# Fitting a minibinder to a Penicillium HPt domain

How can a small helical protein cover exposed aromatic rings and leucines while also accommodating nearby charges of both signs? That is the problem posed by this site on an HPt domain-containing protein from Penicillium. Nothing here is measured: structures and outcomes alike come from prediction.

Target sequence: MANEQFESRIKRNFDIVIFSQLLGTDHEENRLNSYLTLYAHISNASQAIDEMKGALCNNDICQLRSLCDDLRHTSKALGMYRISESCEDILIKSTKMDQKNTLRDNEGDAGGLHIDVALAGLEANLASVRATVDTFYAEIWLNSQWDLGD

Starting binder, 92 residues: SKKSDIYENHADFLVKLASSILSSDLSDSAILSEAYPAMDYIKEILREAEKEGISSTELKNALRVLVLVVLEKLKDKKDKKEFKKVAKEYLN

Structure prediction before any mutation:
Amino acid sequence: MANEQFESRIKRNFDIVIFSQLLGTDHEENRLNSYLTLYAHISNASQAIDEMKGALCNNDICQLRSLCDDLRHTSKALGMYRISESCEDILIKSTKMDQKNTLRDNEGDAGGLHIDVALAGLEANLASVRATVDTFYAEIWLNSQWDLGD
Amino acid sequence: SKKSDIYENHADFLVKLASSILSSDLSDSAILSEAYPAMDYIKEILREAEKEGISSTELKNALRVLVLVVLEKLKDKKDKKEFKKVAKEYLN
């Protein structure tokens, strides 16, 4: 039960090969290195999304794209493919917005709305990753040989 | 939500402390002088959350990470044994 449910939740959020490689970096199966790596990225991603929202509000498309591209790359490296795909979607939409600004303008009014929706999707994907990581490690540490005094 | 934000801040504090201890070469005394106050503080936060019917997996994981890091970094067998005994009360 737990193994099959965990694999399903992991596969929804992670490339399973990359996730398994990350687990392989843990020493003595205490899972500290993998957890700290994932936690750091989730924290950084949350901050990056907040900064992307600020950049969008300020019409700073260059900053938006820079933050998004960095998040895309680092998320892909950790196998968080839905986050990486959300970032690619934002990059595509921001390119069309720039082109429309120089060539046409009516769809440009809707361009910001499209990016806002894409940012919300990115937030939802990050929330799913966070929940999956929280549950995975809680189950490992609740049921592990982490016997402190028995 | 507002409750989720509170626990994220506390979990972030614990994870940053654990990471600092893990990457440092502190004496057992220095490790424990940082860890015990943080554990006391988070125990109170978890108690307050339970009074409101709230459970935070992230905060509990962060506390477990701190405990694991301290156990890894303590050098003296006596200190490890004493810490294990004390930590049981914080994780239940």
């Amino acid at each position: 039960m737990a193994n099959e449910q965990f694999e399903s939740r992991i596969k929804r959020n992670f490339d399973i090969v990359i996730f398994s490689q990350l687990l392989g970096t843990d020493h003595e199966e205490n899972r500290l290195n993998s957890y700290l790596t994932l936690y750091a990225h989730i924290s950084n991603a949350s901050q990056a999304i907040d900064e992307m929202k600020g950049a969008l509000c300020n019409n700073d498309i260059c900053q938006l794209r820079s933050l998004c591209d960095d998040l895309r790359h680092t998320s892909k490296a950790l196998g968080m493919y839905r986050i990486s795909e959300s970032c690619e979607d934002i990059l595509i939409k921001s390119t069309k917005m720039d082109q429309k600004n120089t060539l046409r303008d009516n769809e440009g009014d809707a361009g910001g709305l499209h990016i806002d929706v894409a940012l919300a999707g990115l937030e939802a994907n990050l929330a799913s990753v966070r929940a999956t990581v929280d549950t995975f490690y809680a189950e490992i540490w609740l049921n592990s040989q982490w016997d402190l005094g028995d | 939500s507002k409750k989720s934000d509170i626990y994220e801040n506390h979990a972030d504090f614990l994870v940053k402390l654990a990471s600092s201890i893990l990457s440092s070469d502190l004496s057992d005394s220095a490790i424990l002088s940082e860890a015990y106050p943080a554990m006391d503080y988070i125990k109170e936060i978890l108690r307050e959350a339970e009074k409101e019917g709230i459970s935070s997996t992230e905060l509990k994981n962060a506390l477990r990470v701190l405990v694991l890091v301290v156990l890894e970094k303590l050098k003296d067998k006596k200190d490890k044994k004493e810490f294990k005994k004390v930590a049981k009360e914080y994780l239940n």

Every edit is made to the binder and judged against the baseline, the best design up to that point.

## Trial 1: Glu58Asp

The sequence containing Glu58Asp is predicted to bind more loosely. On binder helix 3, Glu58 packs against and hydrogen-bonds to target Tyr39, and forms a salt bridge with target Arg130. Aspartate, one carbon shorter, apparently cannot reach either, yet remains near the like charge of target Asp134. Glu58 stays.

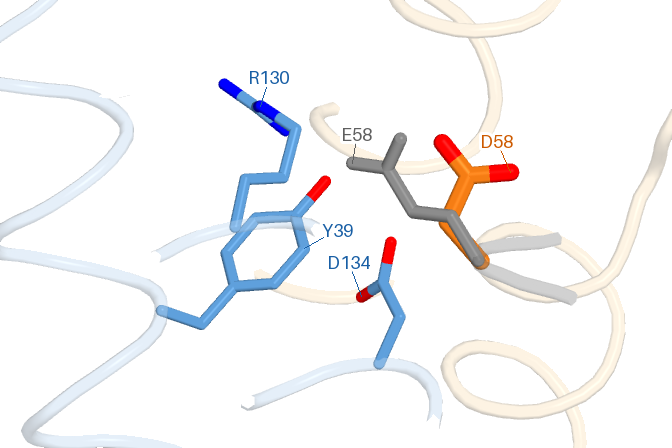
Glu58Asp beside target Tyr39, Arg130 and Asp134, with the old side chain gray, the new one orange and target residues blue. Only one of the repeated predictions is pictured each time, with dashes for its possible hydrogen bonds; some don't hold up in repeat predictions, and the text doesn't count them.

## Trial 2: Asn61His

The modelled grip of the Asn61His variant loosens sharply. Asn61, on helix 3, lies against target Tyr35, Ala138 and Trp141 and hydrogen-bonds to the backbone of target Asp134. Histidine yields no reliable pose, perhaps because its ring cannot fit where the compact amide does. The edit is dropped.

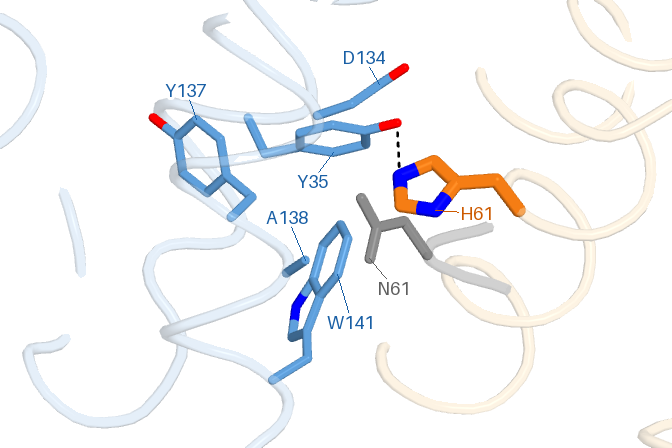
Asn61His with target Tyr35, Asp134, Tyr137, Ala138 and Trp141.

## Trial 3: Ala11Phe

Swap in Ala11Phe and the predicted binding is weaker. Ala11, on helix 1, only grazes target Tyr39, whereas phenylalanine packs against it. Despite further packing gains nearby, binder Asp12 and Glu58 lose their hydrogen bonds to that tyrosine, and binder Thr57 leaves target Asp134. The ring may displace more useful contacts than it adds. Ala11 stays.

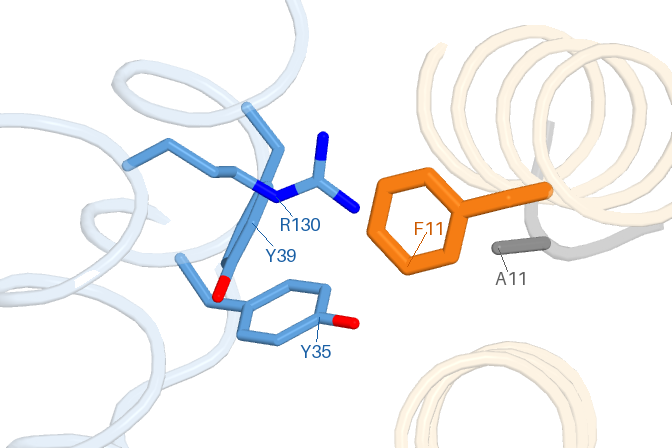
Ala11Phe near target Tyr35, Tyr39 and Arg130.

## Trial 4: Glu8Arg

Note: Glu8Arg is expected to strengthen the complex. Glu8, on helix 1, hardly reaches target Tyr39 or Arg130, while the new arginine lies against Arg130. Both are positive, but flat guanidinium groups can stack, which may outweigh the repulsion. This variant becomes the baseline.

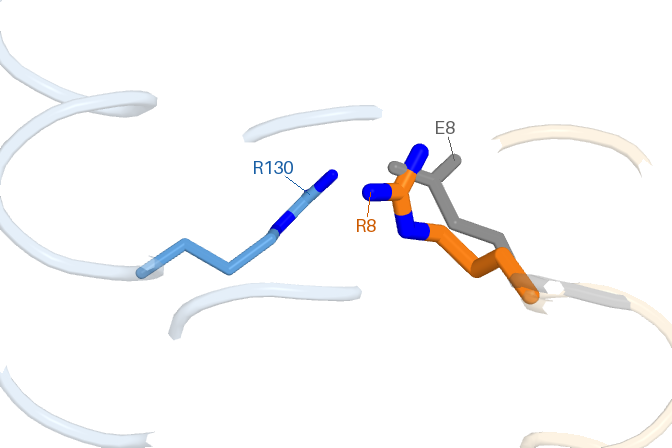
Glu8Arg beside target Arg130.

## Trial 5: Lys16Ser + Ala30Glu + Thr57Ile + Val65Ser

Predicted binding after Lys16Ser + Ala30Glu + Thr57Ile + Val65Ser is better than the baseline's. Positions 16 and 30 have no lasting target contact before or after. On helix 3, Ile57 keeps threonine's contact with target Asp134 and adds Ala138, while the smaller Ser65 gives up target Leu32 but retains Tyr35 and Trp141.

Elsewhere, binder Asp12, Val15 and Lys60 gain packing on target Tyr39, Tyr35 and Leu142, respectively, while some contacts with the target's terminal loop lapse. The helices may settle more snugly, but no single edit can be credited. All four are carried forward.

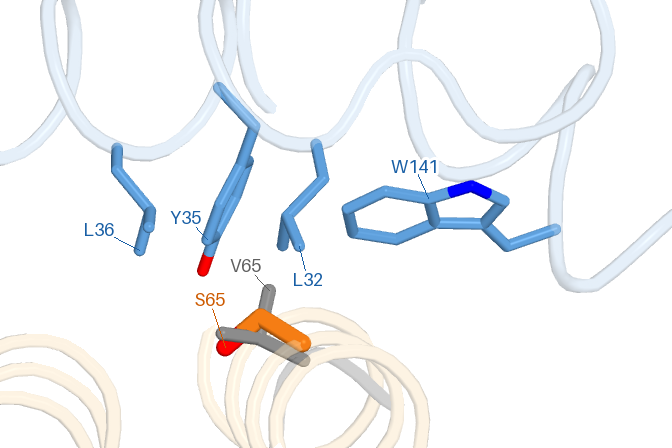
Val65Ser with target Leu32, Tyr35, Leu36 and Trp141.

## Trial 6: Arg8Met

The Arg8Met variant shows greatly reduced binding in the model. Methionine still packs on target Arg130 and removes the like-charge pairing, so these contacts alone do not explain the drop. Binder Lys60 also loses target Leu142, while binder Asn61 regains target Ala138. The guanidinium group itself may matter, and Arg8 stays.

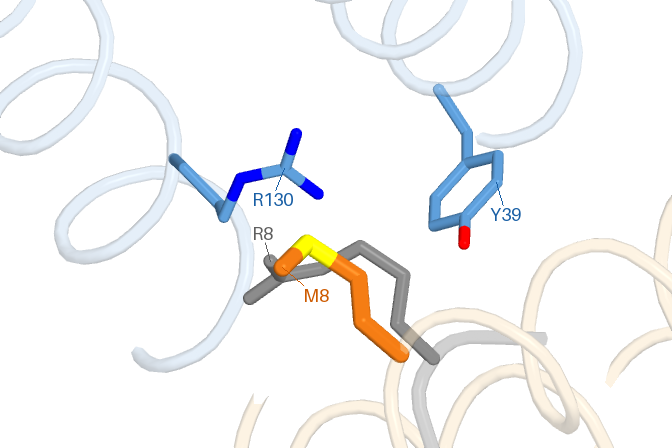
Arg8Met near target Tyr39 and Arg130.

## Trial 7: Tyr7Met + Ile45Val + Ile54Tyr + Arg64Phe

The sequence containing Tyr7Met + Ile45Val + Ile54Tyr + Arg64Phe is predicted to bind about as tightly as the baseline. Of these positions, only 64, on helix 3, steadily touches the target. Phenylalanine keeps arginine's packing on target Trp141 and Trp146 and trades Leu142 for Leu148. Either side chain can plausibly lie along tryptophan rings, though the other edits could mask a difference. None is kept.

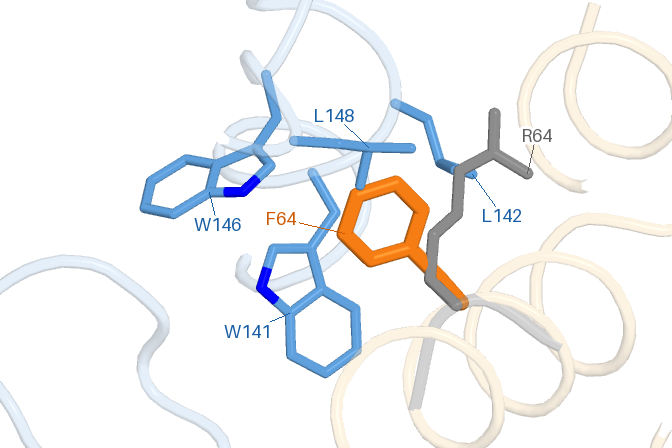
Arg64Phe with target Trp141, Leu142, Trp146 and Leu148.

## Trial 8: Asp12Leu + Leu68Val

The computed grip of the Asp12Leu + Leu68Val variant loosens greatly. Asp12 packs on and hydrogen-bonds to target Tyr39, which leucine only brushes. On helix 3, Leu68 spans target Asn30, Leu32, Trp141 and Trp146, but the shorter valine misses both tryptophans. Either loss could be responsible, and new contacts elsewhere do not appear to compensate. Both edits are dropped.

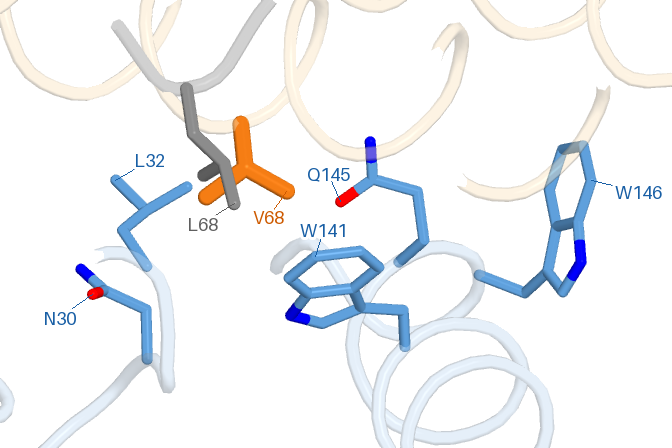
Leu68Val with target Asn30, Leu32, Trp141, Gln145 and Trp146.

## Trial 9: Arg8Lys + Asp12Trp + Glu58Met + Lys84Glu

Swap in Arg8Lys + Asp12Trp + Glu58Met + Lys84Glu and the design is predicted to be a far weaker binder. No dependable pose emerges. Methionine cannot form Glu58's salt bridge to target Arg130, lysine lacks Arg8's flat end, and tryptophan puts bulk where Asp12 meets target Tyr39. Position 84, on helix 4, also turns negative near target Asp150. These possible causes cannot be separated, and the baseline stands.

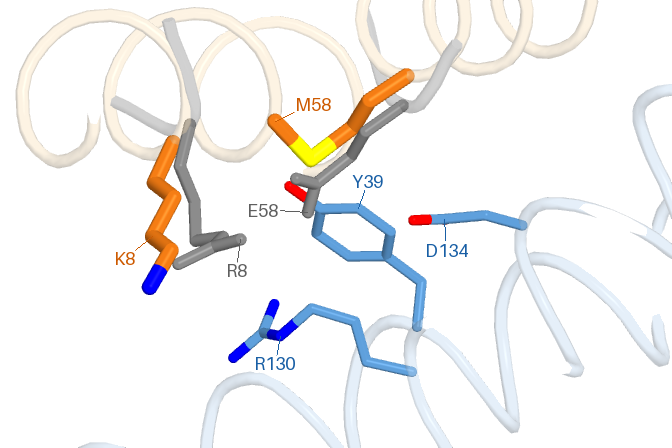
Glu58Met and Arg8Lys, laid onto the earlier design's pose, near target Tyr39, Arg130 and Asp134.

## Trial 10: Glu58Met + Lys60Phe + Ser65Gly + Leu68Arg

Note: Glu58Met + Lys60Phe + Ser65Gly + Leu68Arg is expected to weaken the complex severely. All four lie on helix 3, and the binder's placement becomes uncertain. Besides removing the salt-bridging glutamate, the set replaces the lysine on target Leu142, introduces helix-destabilizing glycine, and puts a charge against target Leu32, Trp141 and Trp146. Any of these might contribute. The set is discarded.

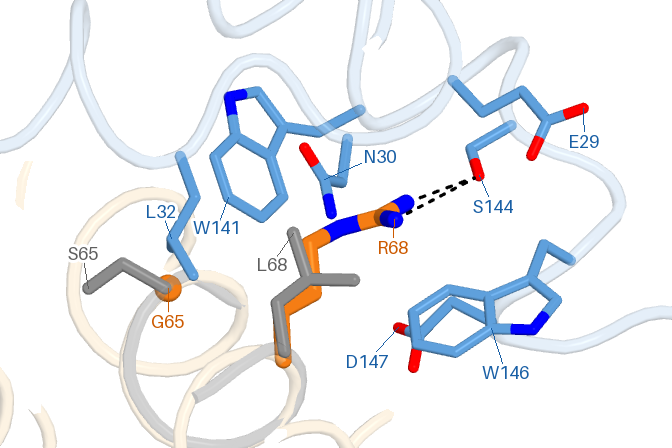
Leu68Arg and Ser65Gly with target Glu29, Asn30, Leu32, Trp141, Ser144, Trp146 and Asp147.

## Trial 11: Val15Leu + Ser65Met

Modelled binding after Val15Leu + Ser65Met is far worse than the baseline's. Val15, on helix 1, rests on target Tyr35 and Tyr39, and Ser65 on target Tyr35 and Trp141. Both replacements are larger, so crowding around Tyr35 is plausible, though there is no trustworthy pose to confirm it. Neither is kept.

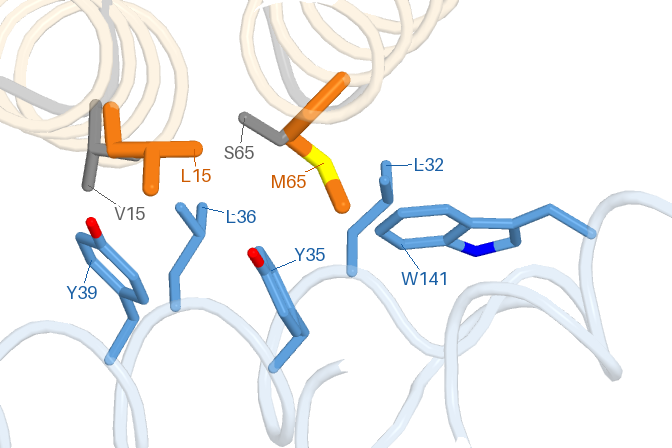
Ser65Met and Val15Leu with target Leu32, Tyr35, Leu36, Tyr39 and Trp141.

## Trial 12: Asn61Glu

The Asn61Glu variant shows much reduced predicted binding. Asn61 now nestles among target Tyr35, Tyr137 and Trp141, still bonded to the backbone of target Asp134. Glutamate is longer, charged and lacks a side-chain hydrogen-bond donor, and it gives no settled pose. Together with the histidine result, this suggests a pocket suited to a small neutral amide. Asn61 stays.

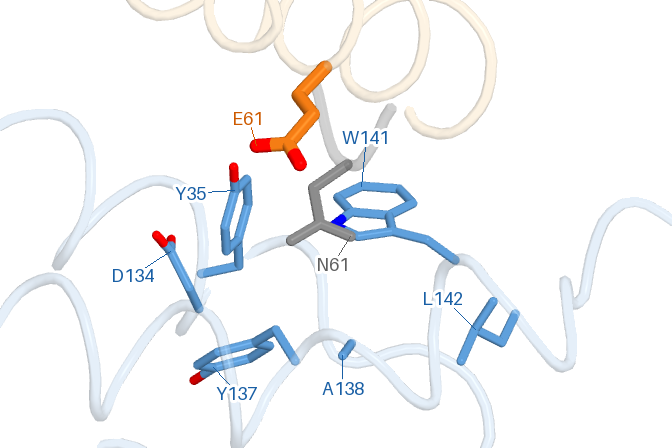
Asn61Glu with target Tyr35, Asp134, Tyr137, Ala138, Trp141 and Leu142.

## Trial 13: Arg8Lys + Glu58Lys

The sequence containing Arg8Lys + Glu58Lys is predicted to bind far more loosely. Lys8 loses arginine's packing on target Arg130, and Lys58 replaces the salt bridge to it with a like charge. Binder Asp12 also stops packing on target Tyr39. Target Arg130 thus loses both partners, a likely cause, although their shares are unknown. Both edits are dropped.

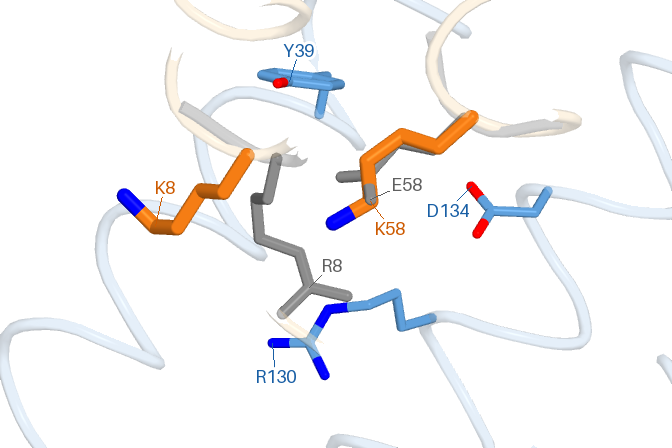
Glu58Lys and Arg8Lys near target Tyr39, Arg130 and Asp134.

## Trial 14: Asp12Glu + Val69Ala

The predicted grip of the Asp12Glu + Val69Ala variant tightens. Glu12 keeps the packing and backbone hydrogen bond with target Tyr39, though aspartate's additional hydrogen bond disappears. On helix 3, Ala69 largely withdraws from target Leu32, and binder Leu22 on helix 1 now packs there. Trimming valine may let Leu32 seat better between the helices, but neither edit is isolated. Both enter the baseline.

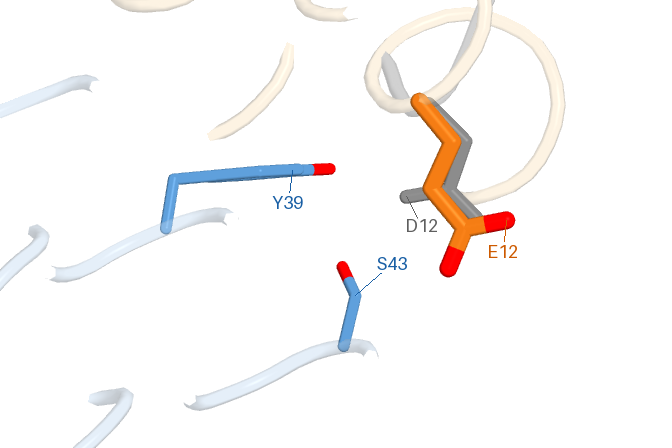
Asp12Glu beside target Tyr39 and Ser43.

## Trial 15: Leu22Tyr + Ala69Phe

Swap in Leu22Tyr + Ala69Phe and the expected binding is far weaker. Leu22 packs on target Leu32, which Ala69 just skims. Two aromatic rings may overfill this space, but the variant cannot be placed with confidence. The baseline stands.

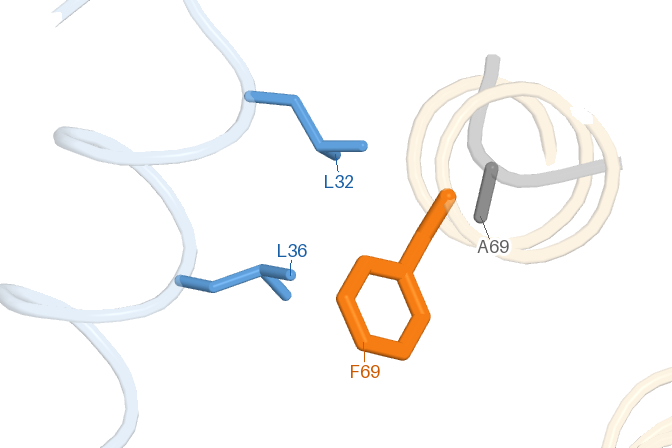
Ala69Phe near target Leu32 and Leu36.

## The resulting design

The best design comes from trial 14 and carries Glu8Arg + Asp12Glu + Lys16Ser + Ala30Glu + Thr57Ile + Val65Ser + Val69Ala. It is predicted to bind far better than the starting binder, with a confidently modelled interface.

Final sequence: SKKSDIYRNHAEFLVSLASSILSSDLSDSEILSEAYPAMDYIKEILREAEKEGISSIELKNALRSLVLAVLEKLKDKKDKKEFKKVAKEYLN

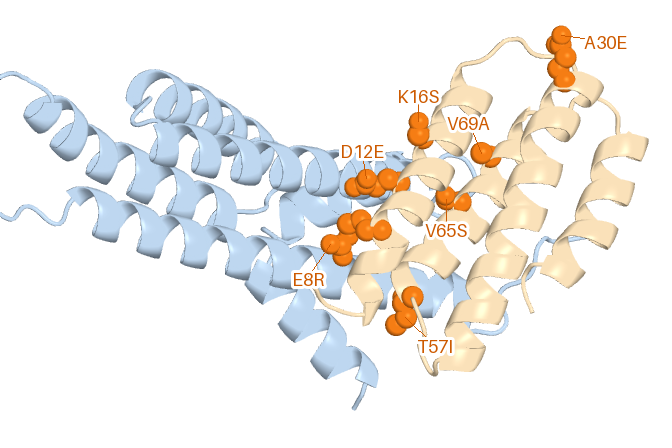
The final complex, with the target pale blue, the binder pale orange and side chains that differ from the start as orange spheres.

## What this target wants

The predictions favor an interface carried by binder helices 1 and 3. Single edits give the clearest guidance: asparagine at 61 to bond to the target backbone amid aromatic rings, glutamate at 58 to reach target Arg130 and Tyr39, arginine at 8 to lie against that same arginine, and alanine over phenylalanine at 11.

Combined edits suggest, less firmly, an acidic residue at binder position 12 beside target Tyr39 and leucine at 68 to reach target Trp141 and Trp146. Around target Leu32 and Tyr35, modest side chains fare best: binder Val15, Leu22, Ser65 and Ala69. Position 64 appears to accept arginine or phenylalanine.

The predictions argue against shortening or reversing the charge of binder Glu58, replacing Asn61, or treating methionine as a stand-in for Arg8. They also discourage adding bulk around target Leu32, Tyr35 and Tyr39, where a larger side chain can cost more than its extra contact brings.